Target, a DUF2283 domain-containing protein from Candidatus Bathyarchaeota: MVTTSLLNLKLERLLPEVQKLAGVKLPKDVTEISLEPDLNLLHIRFRKPVKAELGEPLHPKIHLFRERETGEIVAVDILDPEEMLSAAH

Starting nanobody (VHH): EVQLVESGGGLVQPGGSLRLSCAASGSISSADFVAWYRQAPGKGRELVAGIFGEAPAYYADSVKGRFTISRDNAKNTLYLQMNSLRPEDTAVYYCAFLRYDDDGYGRKAYWGQGTLVTVSS

Computed backbone of the complex, before any changes:
Amino acid sequence: MVTTSLLNLKLERLLPEVQKLAGVKLPKDVTEISLEPDLNLLHIRFRKPVKAELGEPLHPKIHLFRERETGEIVAVDILDPEEMLSAAH
Amino acid sequence: EVQLVESGGGLVQPGGSLRLSCAASGSISSADFVAWYRQAPGKGRELVAGIFGEAPAYYADSVKGRFTISRDNAKNTLYLQMNSLRPEDTAVYYCAFLRYDDDGYGRKAYWGQGTLVTVSS
Repeated sequence: MVTTSLLNLKLERLLPEVQKLAGVKLPKDVTEISLEPDLNLLHIRFRKPVKAELGEPLHPKIHLFRERETGEIVAVDILDPEEMLSAAH
Repeated sequence: EVQLVESGGGLVQPGGSLRLSCAASGSISSADFVAWYRQAPGKGRELVAGIFGEAPAYYADSVKGRFTISRDNAKNTLYLQMNSLRPEDTAVYYCAFLRYDDDGYGRKAYWGQGTLVTVSS
């Protein structure tokens, strides 16, 4: 499976689907994107936490991160992002 | 450092069952993601089933209803119960654990060596 290239991902389609499935509104500004290719796990950073972030598993394929003190969404991890896009219409 | 050792693979007839085990050394009760992947000959590695934290388990469509992932934190062991096996389930099965860095920037993945499952009549 060729899933290691970030250039093949359409974030403008992916993020709305993630919002729909997870039931949250994501920040608009993306500051970092990385892929863990062996896991096919996409990491999207919206902002750096001031102290620490806490993980929240909202959906079987979506793991959200919030700033511990404020609860602001700072990042999200997505499994098999290409499969999620293929299921979206 | 975490070491993972899979077991339970083997040769089985179509329709049969196997239970895979993944024993971990060290403390893995705080793993953020635990999963089974498989790789069939000539194909890429694919996610079969996984668990983020305490969320409901994820299953690939091809195994949903037939496979069950479970985790025993007291024994540091991840399981995959495979029922109604088909020839297309033939693959090397790998367990994986993912831990997030305390400061939230790093991801550390650990993999086992794999256990072969062959489904053939």

The site spanned a strand surface carrying the target's His43, Arg45, His63, Phe65, Asp77 and Leu79, with neighbouring loops around Leu39 and Pro60. The binder's CDR2 lay against the target's Pro57 to His63, its CDR3 reached across the strands, and framework Tyr37 and Trp111 met the target's Leu39. Residues are numbered sequentially along each chain, not by an antibody scheme. All structures and binding outcomes described here were predicted computationally, and none was measured.

The first design combined A55G and G104S and was predicted to bind much more tightly than the starting nanobody. Both substitutions gave up contacts: binder Gly55 only grazed the target's Pro57, and Ser104 lacked the glycine's backbone hydrogen bond to the target's Arg45. Binder Phe52, however, gained packing against the target's Pro60, Ile62 and Asp77. Removing the methyl group at position 55 may have let CDR2 settle closer, although the substitutions were not separated. This became the working design.

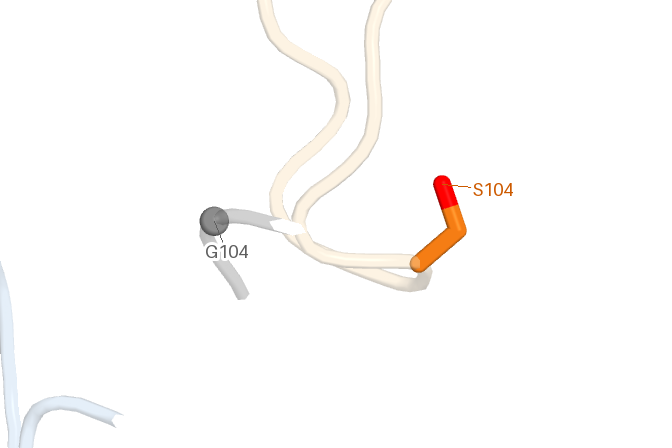
G104S, with the earlier binder overlaid on the new pose and no target residue near enough to draw; close-ups show old side chains in gray, new ones in orange and target residues in blue. Each close-up shows one of several predicted models, with close polar atoms joined by dashes; a bond that most other predictions lack is treated as absent in the text.

With D32L, G55E and R107L, the binder was predicted to bind far more weakly, and no reliable complex emerged. The replaced residues had touched the target only lightly. Leucine at 107 may have been ill suited to the target's polar Glu36, His43 and Asp77, or glutamate may have crowded CDR2. The working design was kept.

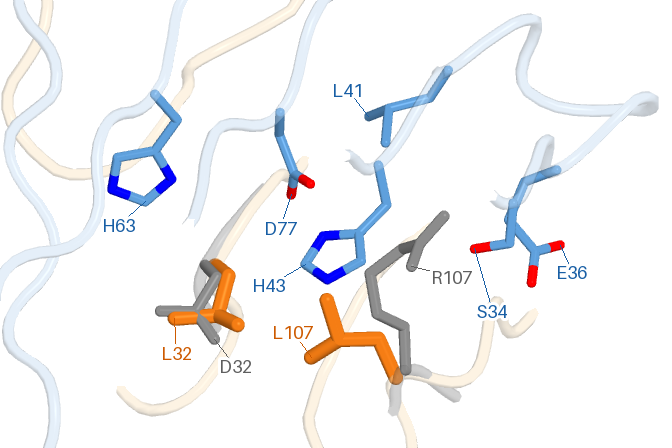
R107L and D32L overlaid on the earlier pose, near the target's Glu36, His43, His63 and Asp77.

F52N, L98I and R107Y also gave much weaker predicted binding, without a dependable pose. Binder Phe52 had covered a broad patch including the target's Leu41, Ile62, His63 and Leu79, which a small polar asparagine would probably fill poorly. The other substitutions altered a contact with the target's Leu39 and removed a positive charge near its Asp77.

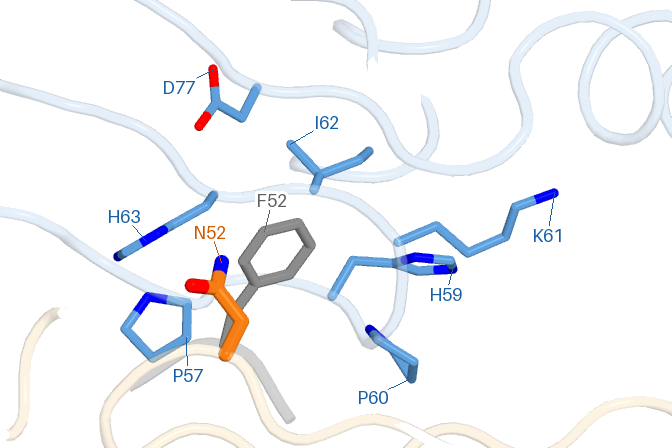
F52N overlaid on the earlier pose, with the target's Pro60, Lys61, Ile62 and His63.

A design carrying A31I, A57P and D103S was predicted to bind more tightly and became the working design. None of the new side chains made substantial contact. Elsewhere, binder Pro56 packed against the target's His59, Tyr100 regained packing on its Asp77, and Arg107 formed a salt bridge with its Glu53. Proline may have stiffened CDR2, and losing Asp103 may have eased repulsion from that glutamate.

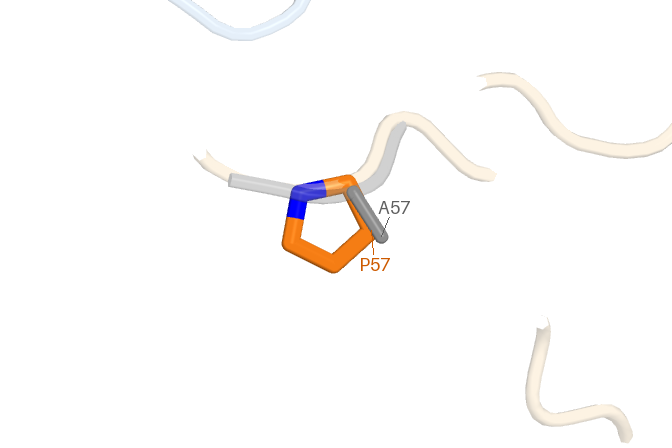
A57P, with no target residue near enough to draw.

Predicted binding was far weaker after F52I and S103I, and the binder could not be placed with confidence. Ser103 had merely brushed the target's Lys51, so the loss of Phe52 was the likelier cause. Isoleucine is hydrophobic, but its short, branched side chain lacks the flat face of a ring.

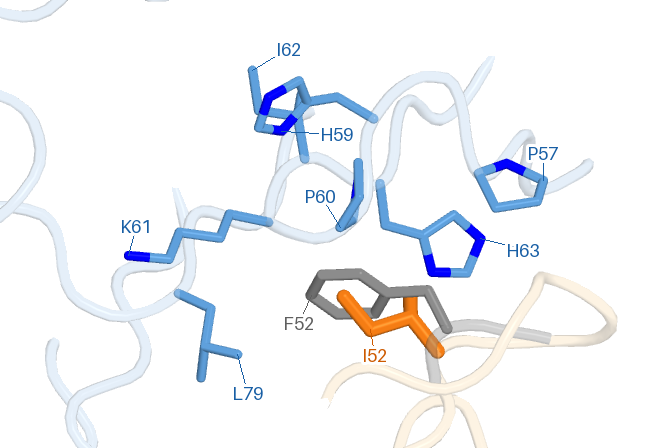
F52I beside the target's Pro60, Ile62, His63 and Leu79.

V34T, P57A and S104R left predicted binding essentially unchanged and were not retained. Binder positions 34 and 104 had no stable target contact before or after, and position 57 still only skimmed the target's Pro60. The salt bridge from Arg107 to the target's Glu53 disappeared, but so did its unfavourable closeness to the target's Arg45, perhaps offsetting the loss.

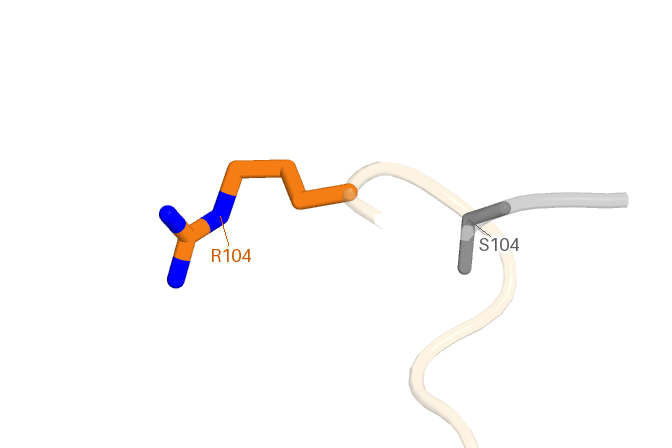
S104R, with the earlier binder overlaid on the new pose and no target residue near enough to draw.

The design with G55P, Y100W and Y105E was predicted to bind much more weakly and had no credible pose. Binder Tyr100 had packed against the target's His63 and Phe65 and hydrogen-bonded to its Asp77, in a space where tryptophan may have been too bulky. Glutamate at 105 replaced a ring lying against the target's Arg45 and Glu53, while proline restricted the CDR2 backbone. Any of these could have been responsible.

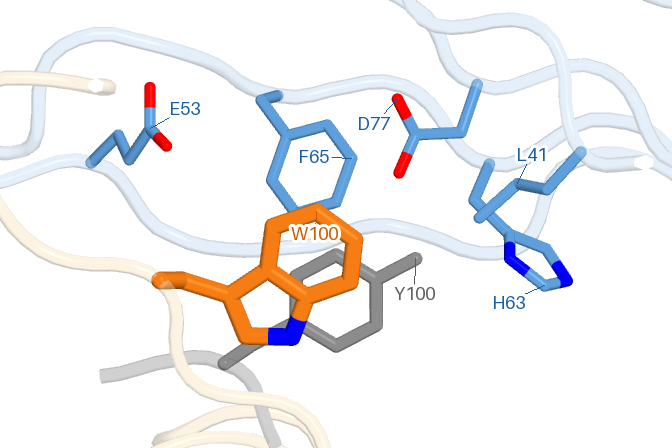
Y100W with the target's Glu53, His63, Phe65 and Asp77.

Pairing P57A with Y58R likewise made predicted binding much weaker and left the pose uncertain. Because P57A had already appeared in a neutral design, suspicion fell on Y58R. Binder Tyr58 had rested on the target's Pro60 and Lys61, and arginine would have exchanged that ring for a positive charge beside the lysine.

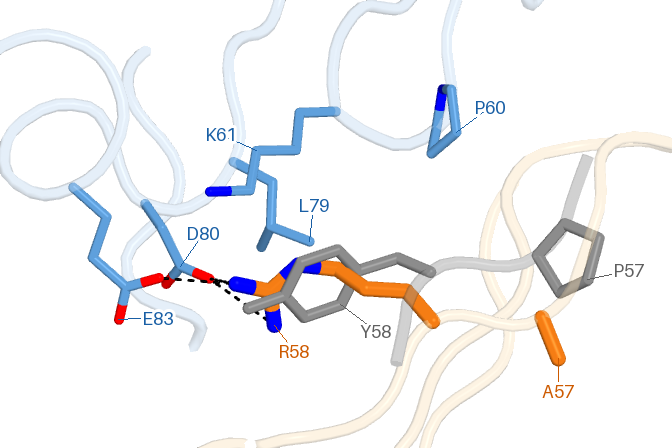
Y58R and P57A near the target's Pro60, Lys61, Leu79 and Glu83.

D102G and S104G yielded a binder predicted to bind more tightly, and both were carried forward. Asp102 had hardly touched the target, whereas Gly102 made a backbone-to-backbone hydrogen bond with the target's Glu53. Gly104 recovered the backbone bond to the target's Arg45. Added flexibility and the removal of an acid near Glu53 plausibly let CDR3 approach the strand, although binder Tyr105 lost some packing.

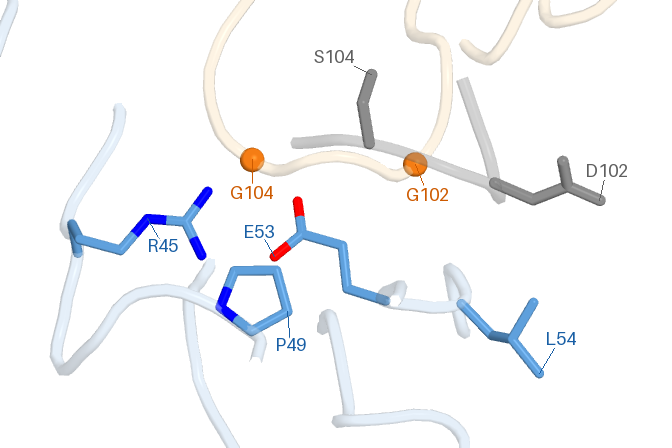
D102G and S104G with the target's Arg45, Pro49 and Glu53.

Little changed in predicted binding with G106N and A109P, so the working design stood. Binder position 106 remained without a stable partner, and Pro109, like the alanine, only grazed the target's Leu39. Binder Leu98 lost its packing on that leucine at no evident net cost.

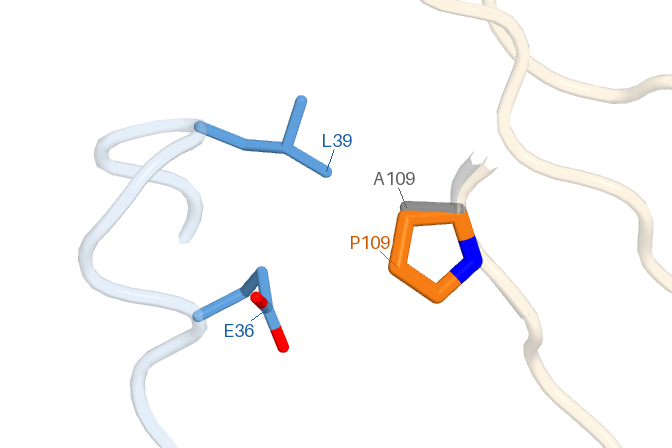
A109P near the target's Glu36 and Leu39.

The combination of G102T, S103T and R107K was predicted to bind more weakly. Thr102 preserved the backbone bond to the target's Glu53, Thr103 gained one to its Arg45, and Lys107 kept the salt bridge to its Asp77. These local contacts did not explain the decline. Binder Phe52 did lose contact with the target's Leu41 and Asp77, which may have mattered more.

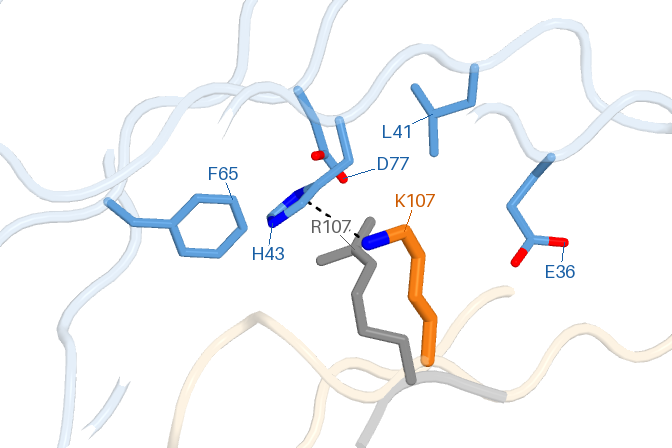
R107K among the target's Glu36, Leu41, His43 and Asp77.

F52L with Y58A was predicted to bind far more weakly. Binder Leu52 still reached the target's Lys61, Ile62 and His63, but no longer its Leu41, Pro60, Asp77 or Leu79. Ala58 stayed against the target's Pro60 and Lys61 but also lost Leu79. The smaller side chains apparently left this hydrophobic patch underfilled.

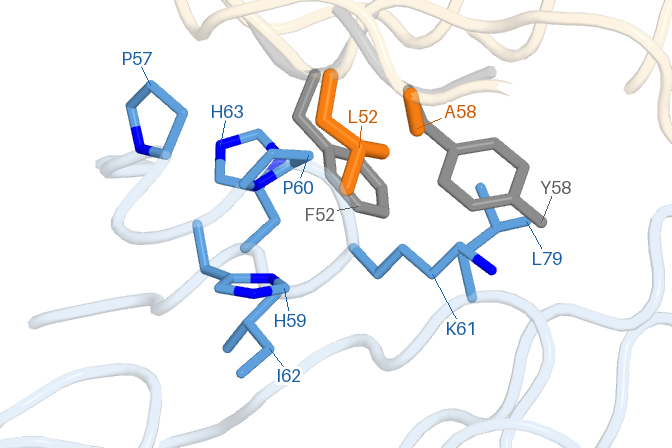
F52L and Y58A with the target's Pro60, Lys61, His63 and Leu79.

Much weaker binding was also predicted for P57I, Y58F and R107Q, which gave no trustworthy complex. Phenylalanine kept the ring at binder position 58 and lacked only the hydroxyl, whereas neutral glutamine could not reproduce the salt bridge from Arg107 to the target's Asp77. The lost charge was a plausible cause, but the CDR2 substitutions could not be excluded.

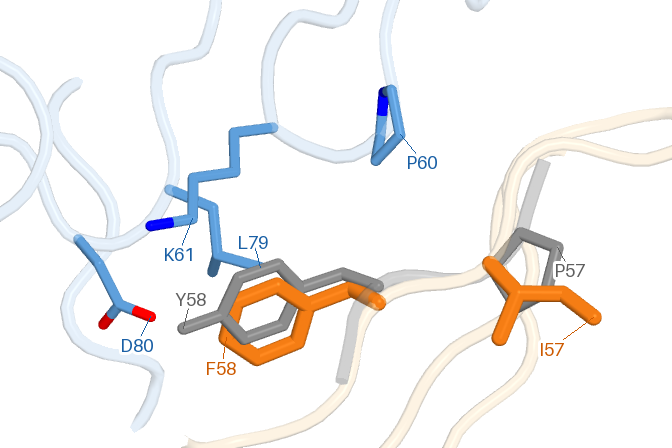
Y58F and P57I near the target's Pro60, Lys61, Leu79 and Asp80.

A design with D32T, F52M and Y105V was predicted to bind more weakly. Like leucine, Met52 held only the target's stretch from Lys61 to His63. Binder Thr32 loosened its contact with the target's His63, and Val105 lost the tyrosine's packing on the target's Lys48. Each substitution thus reduced contact, and the cost may have been shared.

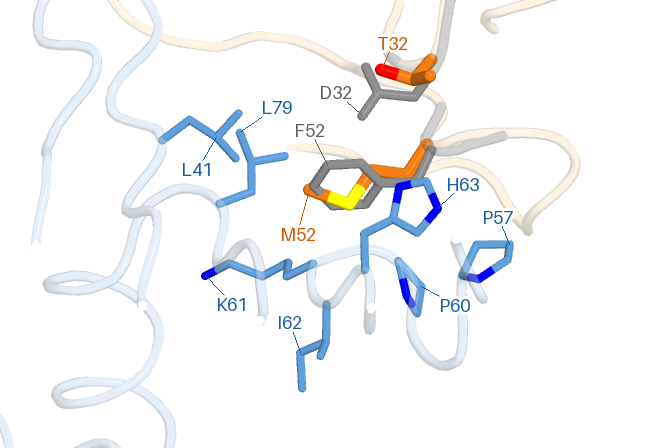
F52M and D32T with the target's Leu41, Ile62, His63 and Leu79.

Y100L, G104S and G106N together were predicted to bind more tightly and were adopted into the working design. Leu100 kept the packing on the target's Phe65. Ser104, previously without a stable partner, now hydrogen-bonded to the target's Arg45 and Glu53 and packed on its Phe65. Binder Tyr105 gained a hydrogen bond to the target's Glu32, while Gly102 lost its backbone bond and Asn106 made no stable contact. The smaller residue at 100, or other intervening changes in CDR3, may have allowed the serine to engage.

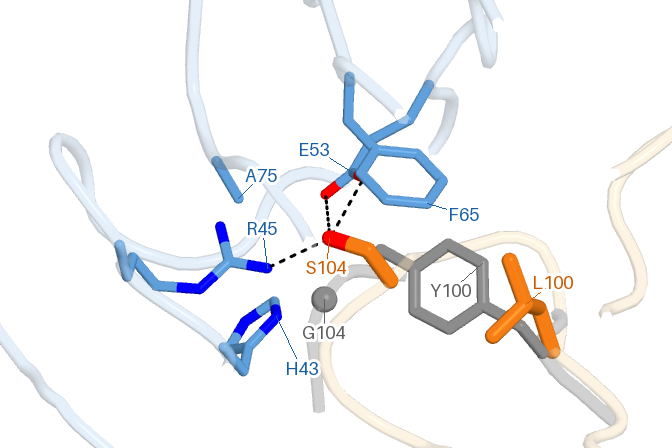
G104S and Y100L, with the earlier binder overlaid on the new pose, beside the target's Arg45, Glu53 and Phe65.

With Y58L and R107T, the binder was predicted to bind much more weakly, and no convincing pose was found. Leucine replaced the ring lying on the target's Pro60, Lys61 and Leu79. Threonine, short and uncharged, was unlikely to match the arginine's bonds to the target's His43 and Asp77. Neither substitution was kept.

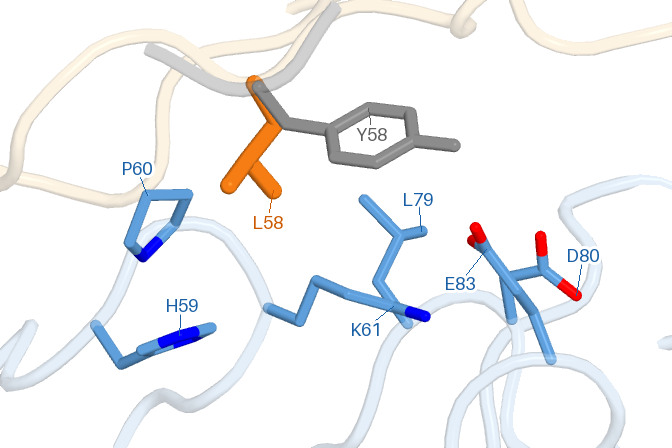
Y58L overlaid on the earlier pose, near the target's Pro60, Lys61 and Leu79.

The best design overall carried A31I, A55G, A57P, Y100L, D102G, D103S, G104S and G106N. It had a confidently modelled interface and was predicted to bind much more tightly than the starting nanobody.

Final sequence: EVQLVESGGGLVQPGGSLRLSCAASGSISSIDFVAWYRQAPGKGRELVAGIFGEGPPYYADSVKGRFTISRDNAKNTLYLQMNSLRPEDTAVYYCAFLRLDGSSYNRKAYWGQGTLVTVSS

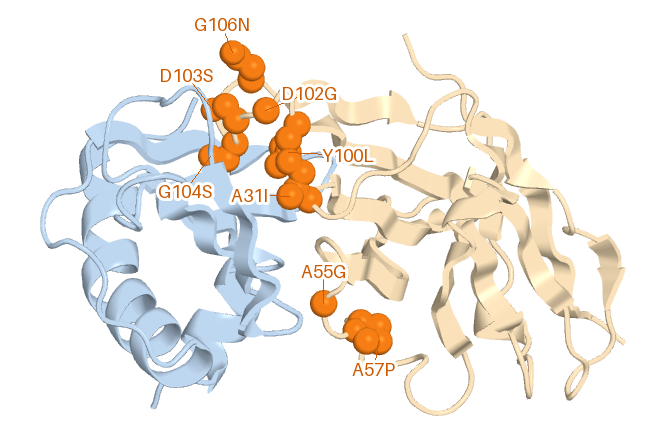
The final complex, with the target in pale blue, the binder in pale orange and side chains differing from the start as orange spheres.

Taken together, the predictions favoured a binder with phenylalanine at 52 and tyrosine at 58, covering the target's Pro60 to His63 and Leu79, and arginine at 107, reaching its His43 and Asp77. Every design that replaced one of these was predicted to bind more weakly, even with conservative replacements, although each also carried other substitutions. Binder Phe33 and Leu47 on the target's Leu79, and Tyr37 and Trp111 on its Leu39, supplied further packing but were never varied.

In CDR3, the predictions favoured leucine at 100 against the target's Phe65, small uncharged residues at 102 to 104 with serines bonding to its Arg45 and Glu53, and tyrosine at 105 reaching its Glu32. Glycine at 55 accompanied the largest predicted gain. They argued against shrinking the CDR2 rings, shortening or neutralising Arg107 and, more tentatively, placing acidic residues near the target's Glu53.